The target was a DUF86 domain-containing protein from Methanosarcinales, possibly a single domain of it.

Target sequence: MEIDQDVIESKLDIIERNLEFLDEFEYTDSEEFLGSYRGVQAAKYSLLEITECCIDIASHIIAVKSMGRAEEYRGMFHLLGEKGVIEKDLAERLGDLAGFRNLLVHRYGDVDNAVVLEMIQSELADVVEFERAVVRFVDRGQ

Starting nanobody (VHH), numbered sequentially along the chain: QVQLVESGGGLVQVGGSLRLSCVVSGSVDDVFRMGWYRQAPGKRREMVADISSSDSAHYAGSVKGRFTISRDNAKKTSYLQMNNVKPEDTGVYYCRLLAIGIYWGQGTQVTVSS

Predicted starting complex, target first:
């Protein structure tokens, strides 16, 4: 089965749109961020969308290339690292991002919004690196 | 309630070594990072090192190659091994936990003497 380039491109487009939006918070201090309810809610949703798209891309590649099974989202990135789609260190860092996505989904009201800002300012470079690795992987074909 | 308790601070000679420990007490799930920050008098608190749940470590440029961060998940403890210390390493060192919230210790003083 071939990788569906339309699926990959659609997910990358969503990631890029949200990364572009979140870039406005790169140098925002925590007081400014926490004082904007609309900004906080939008940022949380954008992080959620980015993370879900990364998981969807990983799931697609794993399924199409028959790379094995993962019990949870962190395991999906680990498999991509083992199979050389992404660097192993990147796989572990993306696993941390998947863990944060689970908090946003299952413990939404308990998440400290200062943590949201921290994740925006420190973790989005890993998403960009993931995008580049995916593009290289797809360009090389099978 | 989550508490962070630092230990191991004190006076150390230039070129010497010191090991800081931070123990997390209380119930905290899904710890993403444990880290060490420091604050010199009149300066902003700055990151020294952090380590992810997968043991991926990052260091400030000023300490890279001299300091090593590690963690022991079973003991809920992070360590900062400070080697070849310099006068500019003097400051209050704070343990930081990144999980569902951001948690800080009270800090431990490190003083590097010539």
């Amino acid at each position: 089965m071939e990788i569906d380039q339309d699926v990959i491109e659609s997910k990358l487009d969503i990631i890029e749109r949200n990364l572009e939006f979140l870039d406005e918070f790169e140098y925002t201090d925590s007081e400014e961020f926490l004082g904007s309810y609309r900004g906080v809610q939008a940022a949380k949703y954008s992080l959620l969308e980015i993370t879900e798209c990364c998981i969807d891309i990983a799931s697609h590649i794993i399924a199409v290339k028959s790379m094995g099974r993962a019990e949870e989202y962190r395991g999906m990135f680990h498999l991509l690292g083992e199979k050389g789609v992404i660097e192993k260190d990147l796989a572990e860092r993306l696993g941390d991002l998947a863990g944060f996505r689970n908090l946003l989904v299952h413990r939404y009201g308990d998440v400290d919004n200062a943590v949201v800002l921290e994740m925006i300012q420190s973790e989005l470079a890993d998403v960009v690196e993931f995008e580049r690795a995916v593009v290289r992987f797809v360009d090389r074909g099978q | 309630q989550v508490q962070l308790v630092e230990s191991g601070g004190g006076l150390v000679q230039v070129g010497g070594s010191l090991r800081l420990s931070c123990v997390v007490s209380g119930s905290v799930d899904d710890v993403f990072r444990m880290g060490w920050y420091r604050q010199a008098p009149g300066k902003r608190r700055e990151m020294v090192a952090d380590i992810s749940s997968s043991d991926s470590a990052h260091y400030a440029g000023s300490v890279k190659g001299r300091f090593t961060i590690s963690r022991d998940n079973a003991k809920k403890t992070s360590y900062l091994q400070m080697n070849n210390v310099k006068p500019e390493d003097t400051g209050v060192y704070y343990c930081r936990l990144l999980a569902i919230g951001i948690y800080w210790g009270q800090g431990t003083q490190v003083t590097v003497s010539s």

Every structure and every verdict on binding came from prediction, and nothing was measured.

We begin with the replacement D55→G in the binder's CDR2, where the aspartate had no lasting contact with the target. Binding-wise, the variant was predicted to be improved, and it became the best design so far. The glycine made no lasting contact either, so the contacts did not explain the gain. Perhaps the loop benefited from extra flexibility, or from shedding a negative charge.

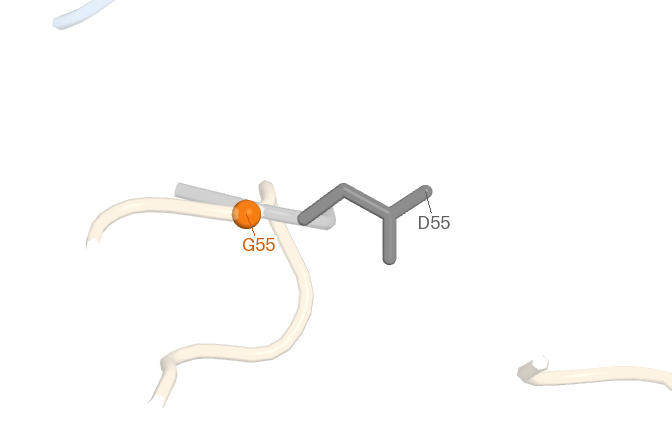
D55→G, with no target residue near enough to draw; in the close-ups the old side chain is gray, the new one orange and target residues blue. In every panel, a dashed line is a polar contact in that particular model; a bond that most other predictions lack is treated as absent in the text.

The next candidate combined R33→Y in CDR1 with I102→V in CDR3. The arginine had formed a salt bridge with target E123, and the isoleucine had rested against target A114 and V115. The computed verdict on the pair was a probable impairment, and neither was kept. The tyrosine offered E123 a hydrogen bond without a countercharge, while the shorter valine only grazed target D112 and V115. Either loss could have been responsible.

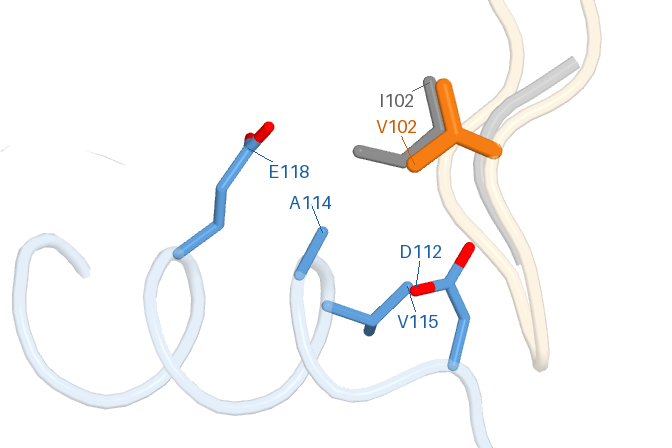
I102→V, with target D112, A114, V115 and E118.

Then came F32→Y in CDR1, where the phenylalanine lay against target D96, G99, F100 and L103. Predicted binding deteriorated, so the phenylalanine stayed. The tyrosine still touched D96, but otherwise shifted to target M119 and E123, hydrogen-bonding to the latter. Binder S52 and S54 gained hydrogen bonds to D96, while binder I100 lost touch with L103. The hydroxyl apparently drew the ring off a nonpolar patch, and the new polar contacts did not make up for it.

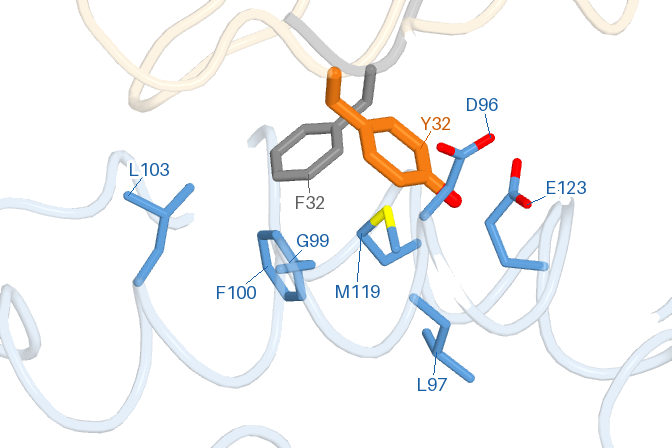
F32→Y, with target D96, L97, G99, F100, L103, M119 and E123.

In CDR3, L98→H replaced a leucine that leaned on target V115 and E118. By prediction, this made the binder far looser than the best design so far, and it was dropped. The variant could not be placed reliably on the target, so there were no new contacts to read. A flat, polar histidine was probably a poor substitute for leucine against a valine and the carbon stem of a glutamate.

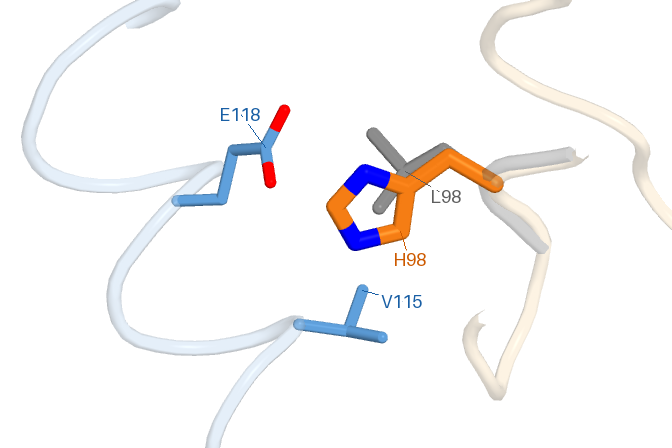
L98→H, laid onto the earlier design's pose, with target V115 and E118.

Two positions along was I100→L. The isoleucine touched target L103, R107, D110 and V111, and its backbone hydrogen-bonded to the backbone of target D112. The replacement left the modelled hold on the target much looser, and was set aside. Leucine kept the backbone bond and most of the packing, but lost D110. Elsewhere, binder D30 gained target L103 and binder S52 gained target D96, while binder S53 and S54 let go of target D96 and E92, respectively. Since leucine and isoleucine are isomers, shape was the likely issue: isoleucine branches right beside the backbone, which may have suited this stretch.

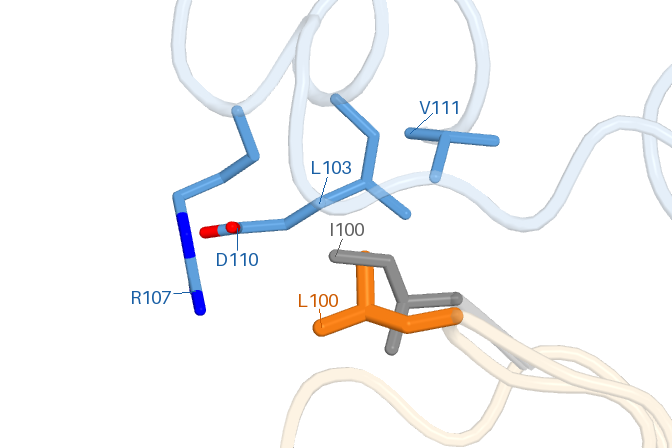
I100→L, with target L103, R107, D110 and V111.

Between those CDR3 positions, A99→V changed an alanine that only brushed target V115. Benchmarked against the best design so far, this candidate ranked far lower for predicted binding and was discarded. No trustworthy complex emerged. The alanine's faint contact hardly explained such a drop, but a larger side chain may have disturbed the loop that presented binder L98 and I100.

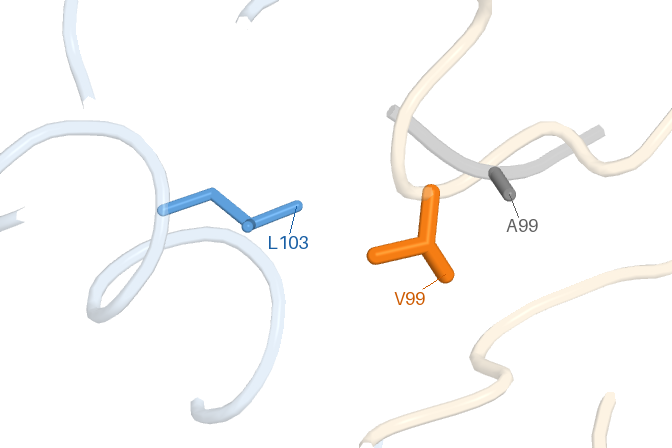
A99→V, with target L103.

Back in CDR2, S54→K replaced a serine that sat against target E92. Binding-wise, the variant was predicted to be severely impaired, and it went no further. Its position on the target was uncertain. Lysine beside a glutamate sounds attractive, but a salt bridge needs room and the right geometry. The long side chain may have crowded this turn, or brought its charge too near target R74 and R93.

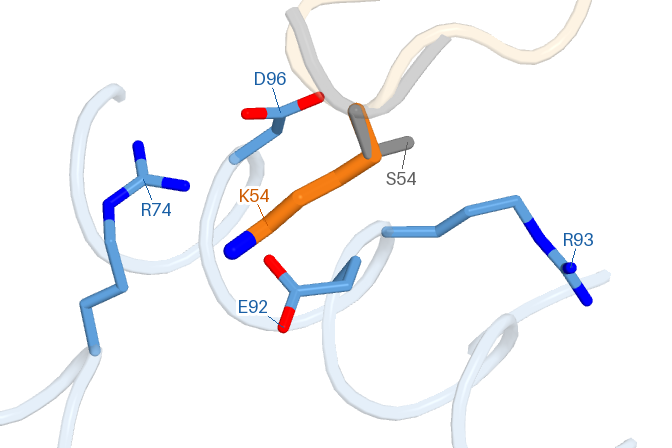
S54→K, laid onto the earlier design's pose, with target R74, E92, R93 and D96.

The following candidate was G101→K, at a CDR3 glycine in glancing contact with target D112 and V115. The prediction here was a probable wash, and the glycine was retained. The lysine lay against D112 without forming a salt bridge. There seemed to be room for a side chain at this position, though this one brought no clear benefit.

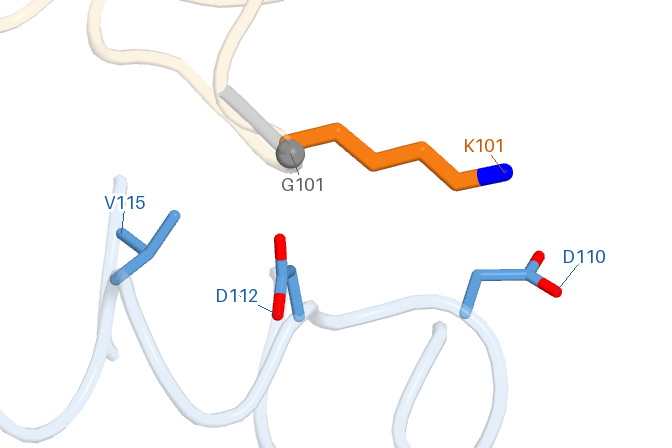
G101→K, with target D110, D112 and V115.

A99→R returned to the alanine that skimmed target V115. Computed binding deteriorated sharply, and the alanine stayed. Once again there was no dependable pose to inspect. Valine and arginine have little in common except being larger than alanine, which suggested that this position needed to be small, possibly for the sake of the loop's own shape.

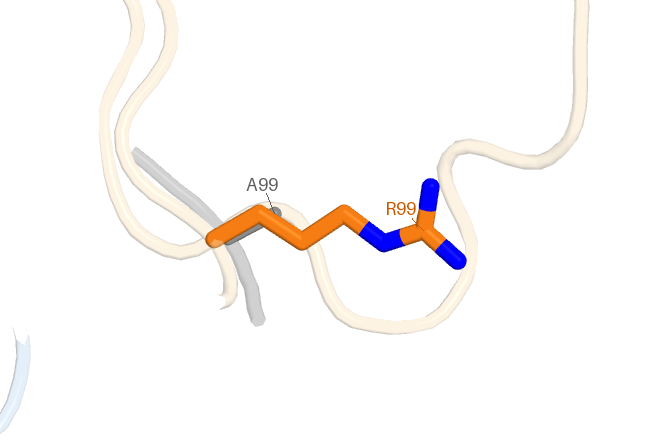
A99→R, laid onto the earlier design's pose, with no target residue near enough to draw.

Next, R33→A was paired with I100→F. The arginine had supplied the salt bridge to target E123, and the isoleucine the packing on target L103, R107, D110 and V111, along with the backbone bond to D112. Together they were expected to make a far looser binder, and both were dropped. The variant found no convincing placement. Removing a charge and putting a bulky ring in a shape-sensitive spot were both plausible causes, and this candidate could not separate them.

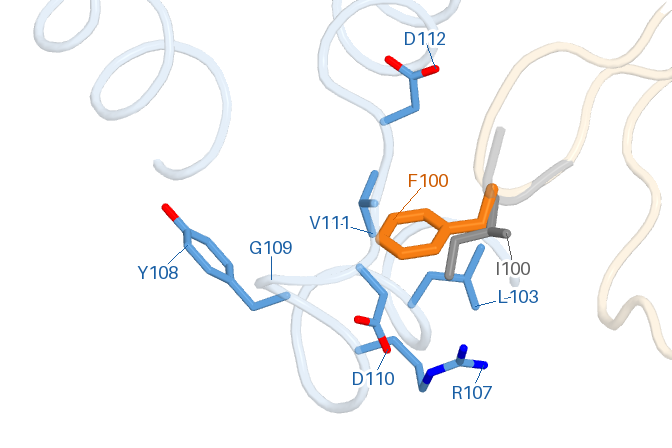
I100→F, laid onto the earlier design's pose, with target L103, R107, Y108, G109, D110, V111 and D112.

R33→G then changed that arginine, the partner of target E123, on its own. It left the predicted hold much looser and was not adopted. The binding geometry was unresolved, but this time the loss belonged to one position. Glycine had nothing to offer the acidic patch on the target, and it may also have made CDR1 floppier.

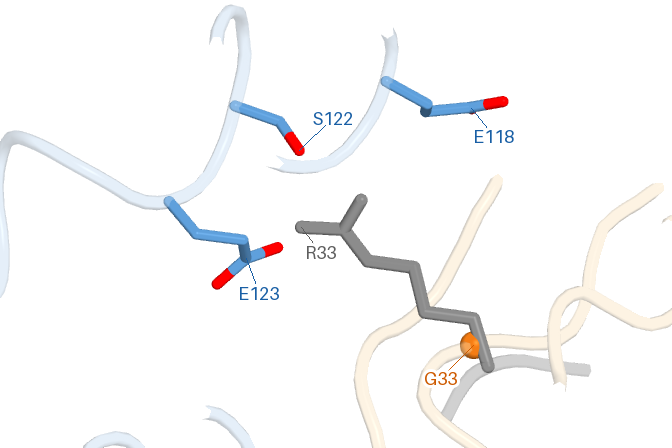
R33→G, with target E118, S122 and E123.

R96→D concerned another binder arginine, this one in CDR3 and salt-bridged to target E118. Against the best design so far, the variant ranked far lower for computed binding, so the arginine remained. No credible arrangement of the complex was found. Reversing the charge presumably removed the salt bridge and set a carboxylate facing a glutamate, turning attraction into repulsion.

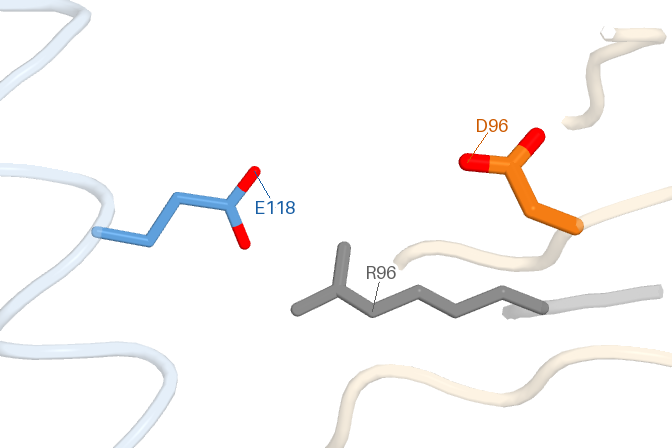
R96→D, with target E118.

Another candidate joined F32→L with G101→T. The phenylalanine had covered target D96, G99, F100 and L103, while the glycine had only skirted target D112 and V115. Binding-wise, the variant was predicted to be improved, and it became the best design so far, carrying both replacements along with G55.

Leucine stayed on G99, F100 and L103, the patch that tyrosine had left. Threonine rested against D112 and hydrogen-bonded to it. Binder D30 also gained contact with L103 and binder S53 a hydrogen bond to target R74, although binder I102 slipped off target A114. A compact nonpolar side chain and a short hydrogen-bond donor both made chemical sense, but neither was tried alone, so the credit went to the pair.

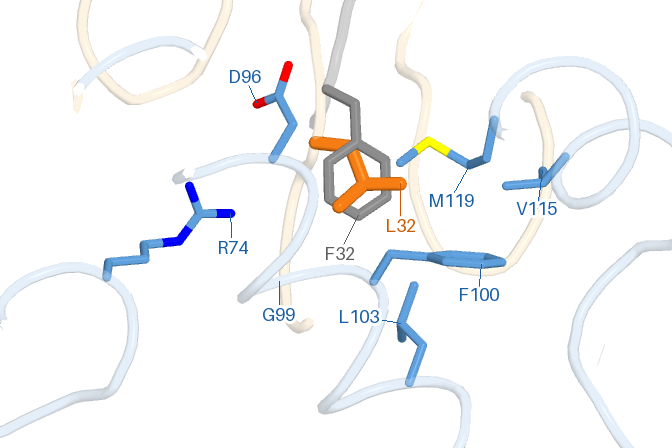
F32→L, with target R74, D96, G99, F100, L103, V115 and M119.

On that background came S54→G. The serine had been touching target E92 and hydrogen-bonding to its backbone. The modelled verdict was a probable improvement, and this became the best design so far. Glycine kept only a trace of contact with E92, and the gains appeared in CDR1: binder D29 met target L103 and formed a salt bridge with target R107, while binder D30 reached target G99. Taken with the lysine result, this suggested that less bulk in the CDR2 turn let the whole binder settle more favorably.

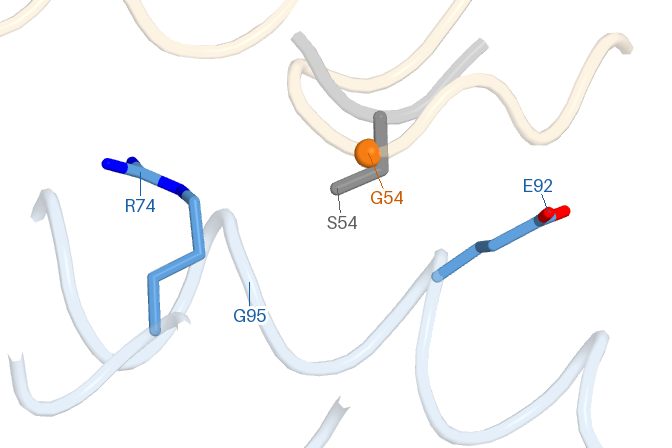
S54→G, with target R74, E92 and G95.

R33→K followed, with the arginine now forming salt bridges to target E118 and E123 and a hydrogen bond to target S122. Predicted binding remained comparable, and the arginine was kept. Lysine made only light contact with those residues and with target D96. Since losing the specific bonds cost so little, while removing the side chain had cost so much, the main requirement was probably a positive charge near this acidic surface.

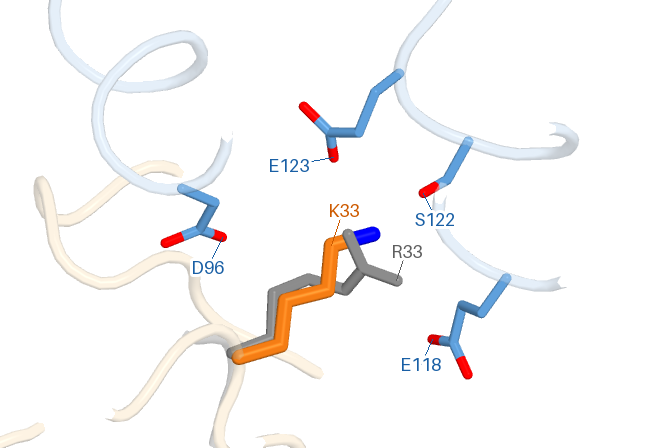
R33→K, with target D96, E118, S122 and E123.

The combination of R33→Y and I102→V was then tried on the updated design. Here the arginine engaged target E118, S122 and E123, and the isoleucine lightly touched target D112, A114, V115 and E118. The pair was predicted to make a far looser binder and was again left out.

Tyrosine held only a hydrogen bond to E123, and valine grazed D112 and V115. Binder D30 lost its hydrogen bond to target N102, binder L32 lost a contact with target D96, and binder S52 traded the backbone of target E92 for D96. The result fitted a need for positive charge at position 33, though the valine's share remained unknown.

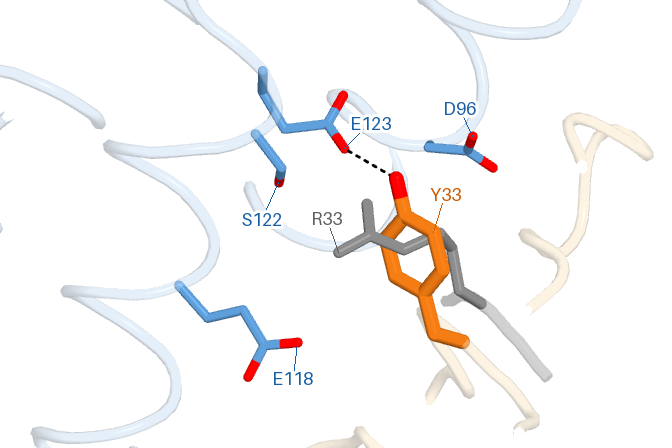
R33→Y, with target D96, E118, S122 and E123.

L32→Q replaced the leucine lying on target D96, G99, F100 and L103. It left the computed hold much looser, and the leucine stayed. Glutamine only skimmed those same residues. Binder I102 gained contact with target V115, but binder D29 lost target L103, and binder D30 lost target G99 and N102. As with tyrosine, a polar tip seemed ill suited to this largely nonpolar patch, and the neighboring CDR1 contacts appeared to depend on a good fit there.

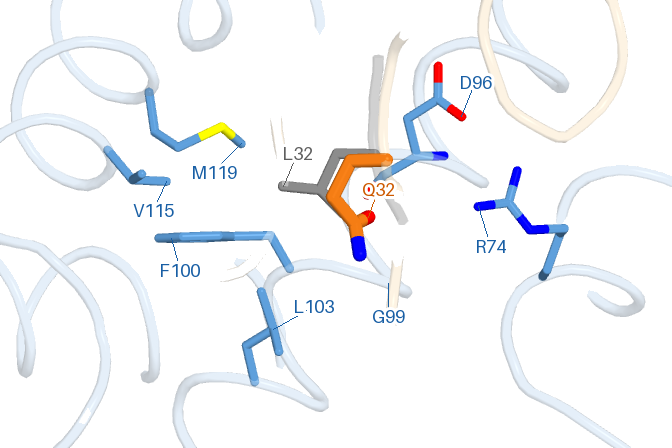
L32→Q, with target R74, D96, G99, F100, L103, V115 and M119.

D30→R in CDR1 was combined with S52→N in CDR2. The aspartate had touched target G99 and L103 and hydrogen-bonded to N102, while the serine had hydrogen-bonded to the backbone of target E92. Compared with the best design so far, this candidate ranked far lower for predicted binding, and neither replacement was kept.

The arginine still touched G99 but brought its positive charge close to target R74, and the asparagine only brushed target R93 and D96. Binder I100 gained target L103, but binder D29 lost it, binder L32 lost D96, and binder S53 lost a backbone hydrogen bond with D96. Charge repulsion and lost hydrogen bonds were both likely contributors, with neither replacement isolated.

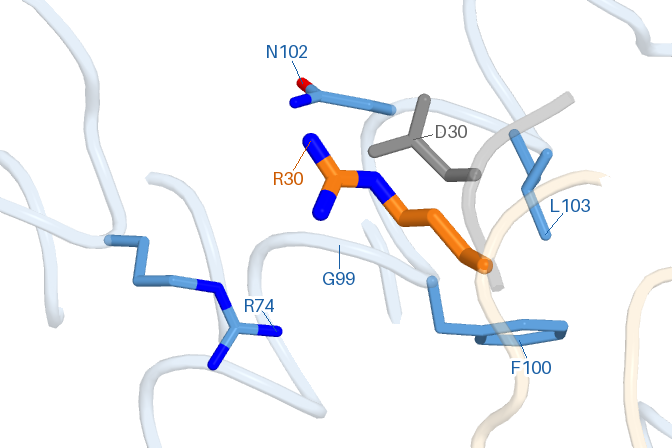
D30→R, with target R74, G99, F100, N102 and L103.

The best design overall therefore carried F32→L, S54→G, D55→G and G101→T. It was predicted to bind far better than the starting nanobody, with a confidently modelled interface.

Final sequence: QVQLVESGGGLVQVGGSLRLSCVVSGSVDDVLRMGWYRQAPGKRREMVADISSGGSAHYAGSVKGRFTISRDNAKKTSYLQMNNVKPEDTGVYYCRLLAITIYWGQGTQVTVSS

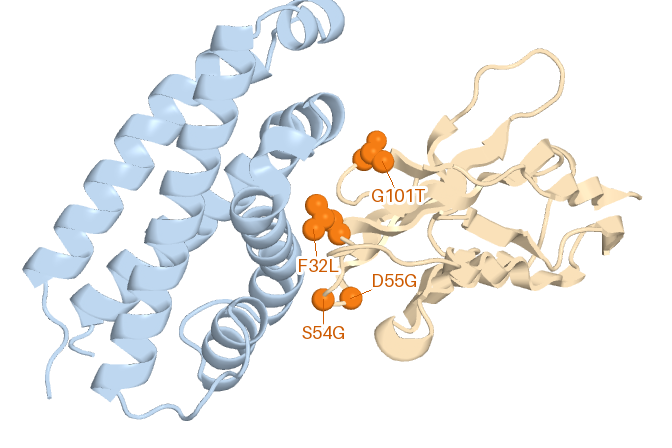
The whole final complex, with the target pale blue, the binder pale orange and the side chains that differ from the start shown as orange spheres.

So what did this target want from a binder? The predictions favored nonpolar side chains of the right shape: leucine at binder position 32 on target G99, F100 and L103, leucine at 98 on target V115 and E118, and isoleucine at 100 along target R107, D110 and V111, with its backbone bonded to D112. They favored positive charge facing target E118 and E123, from arginine or lysine at binder position 33 and arginine at 96.

Around that core, the favored design had binder D29 paired with target R107, and hydrogen bonds from binder D30 to target N102 and from binder T101 to target D112. In CDR2, binder S52, S53 and S56 bonded to the target surface formed by R74, D89, E92 and D96. These supporting contacts were not tested one at a time. Small residues were preferred at binder positions 54, 55 and 99.

The predictions argued against polar side chains at binder positions 32 and 98, even a subtle change of shape at 100, added bulk at 54 or 99, and loss of the positive charge at 33 or its reversal at 96. More tentatively, they also argued against placing a positive charge beside target R74.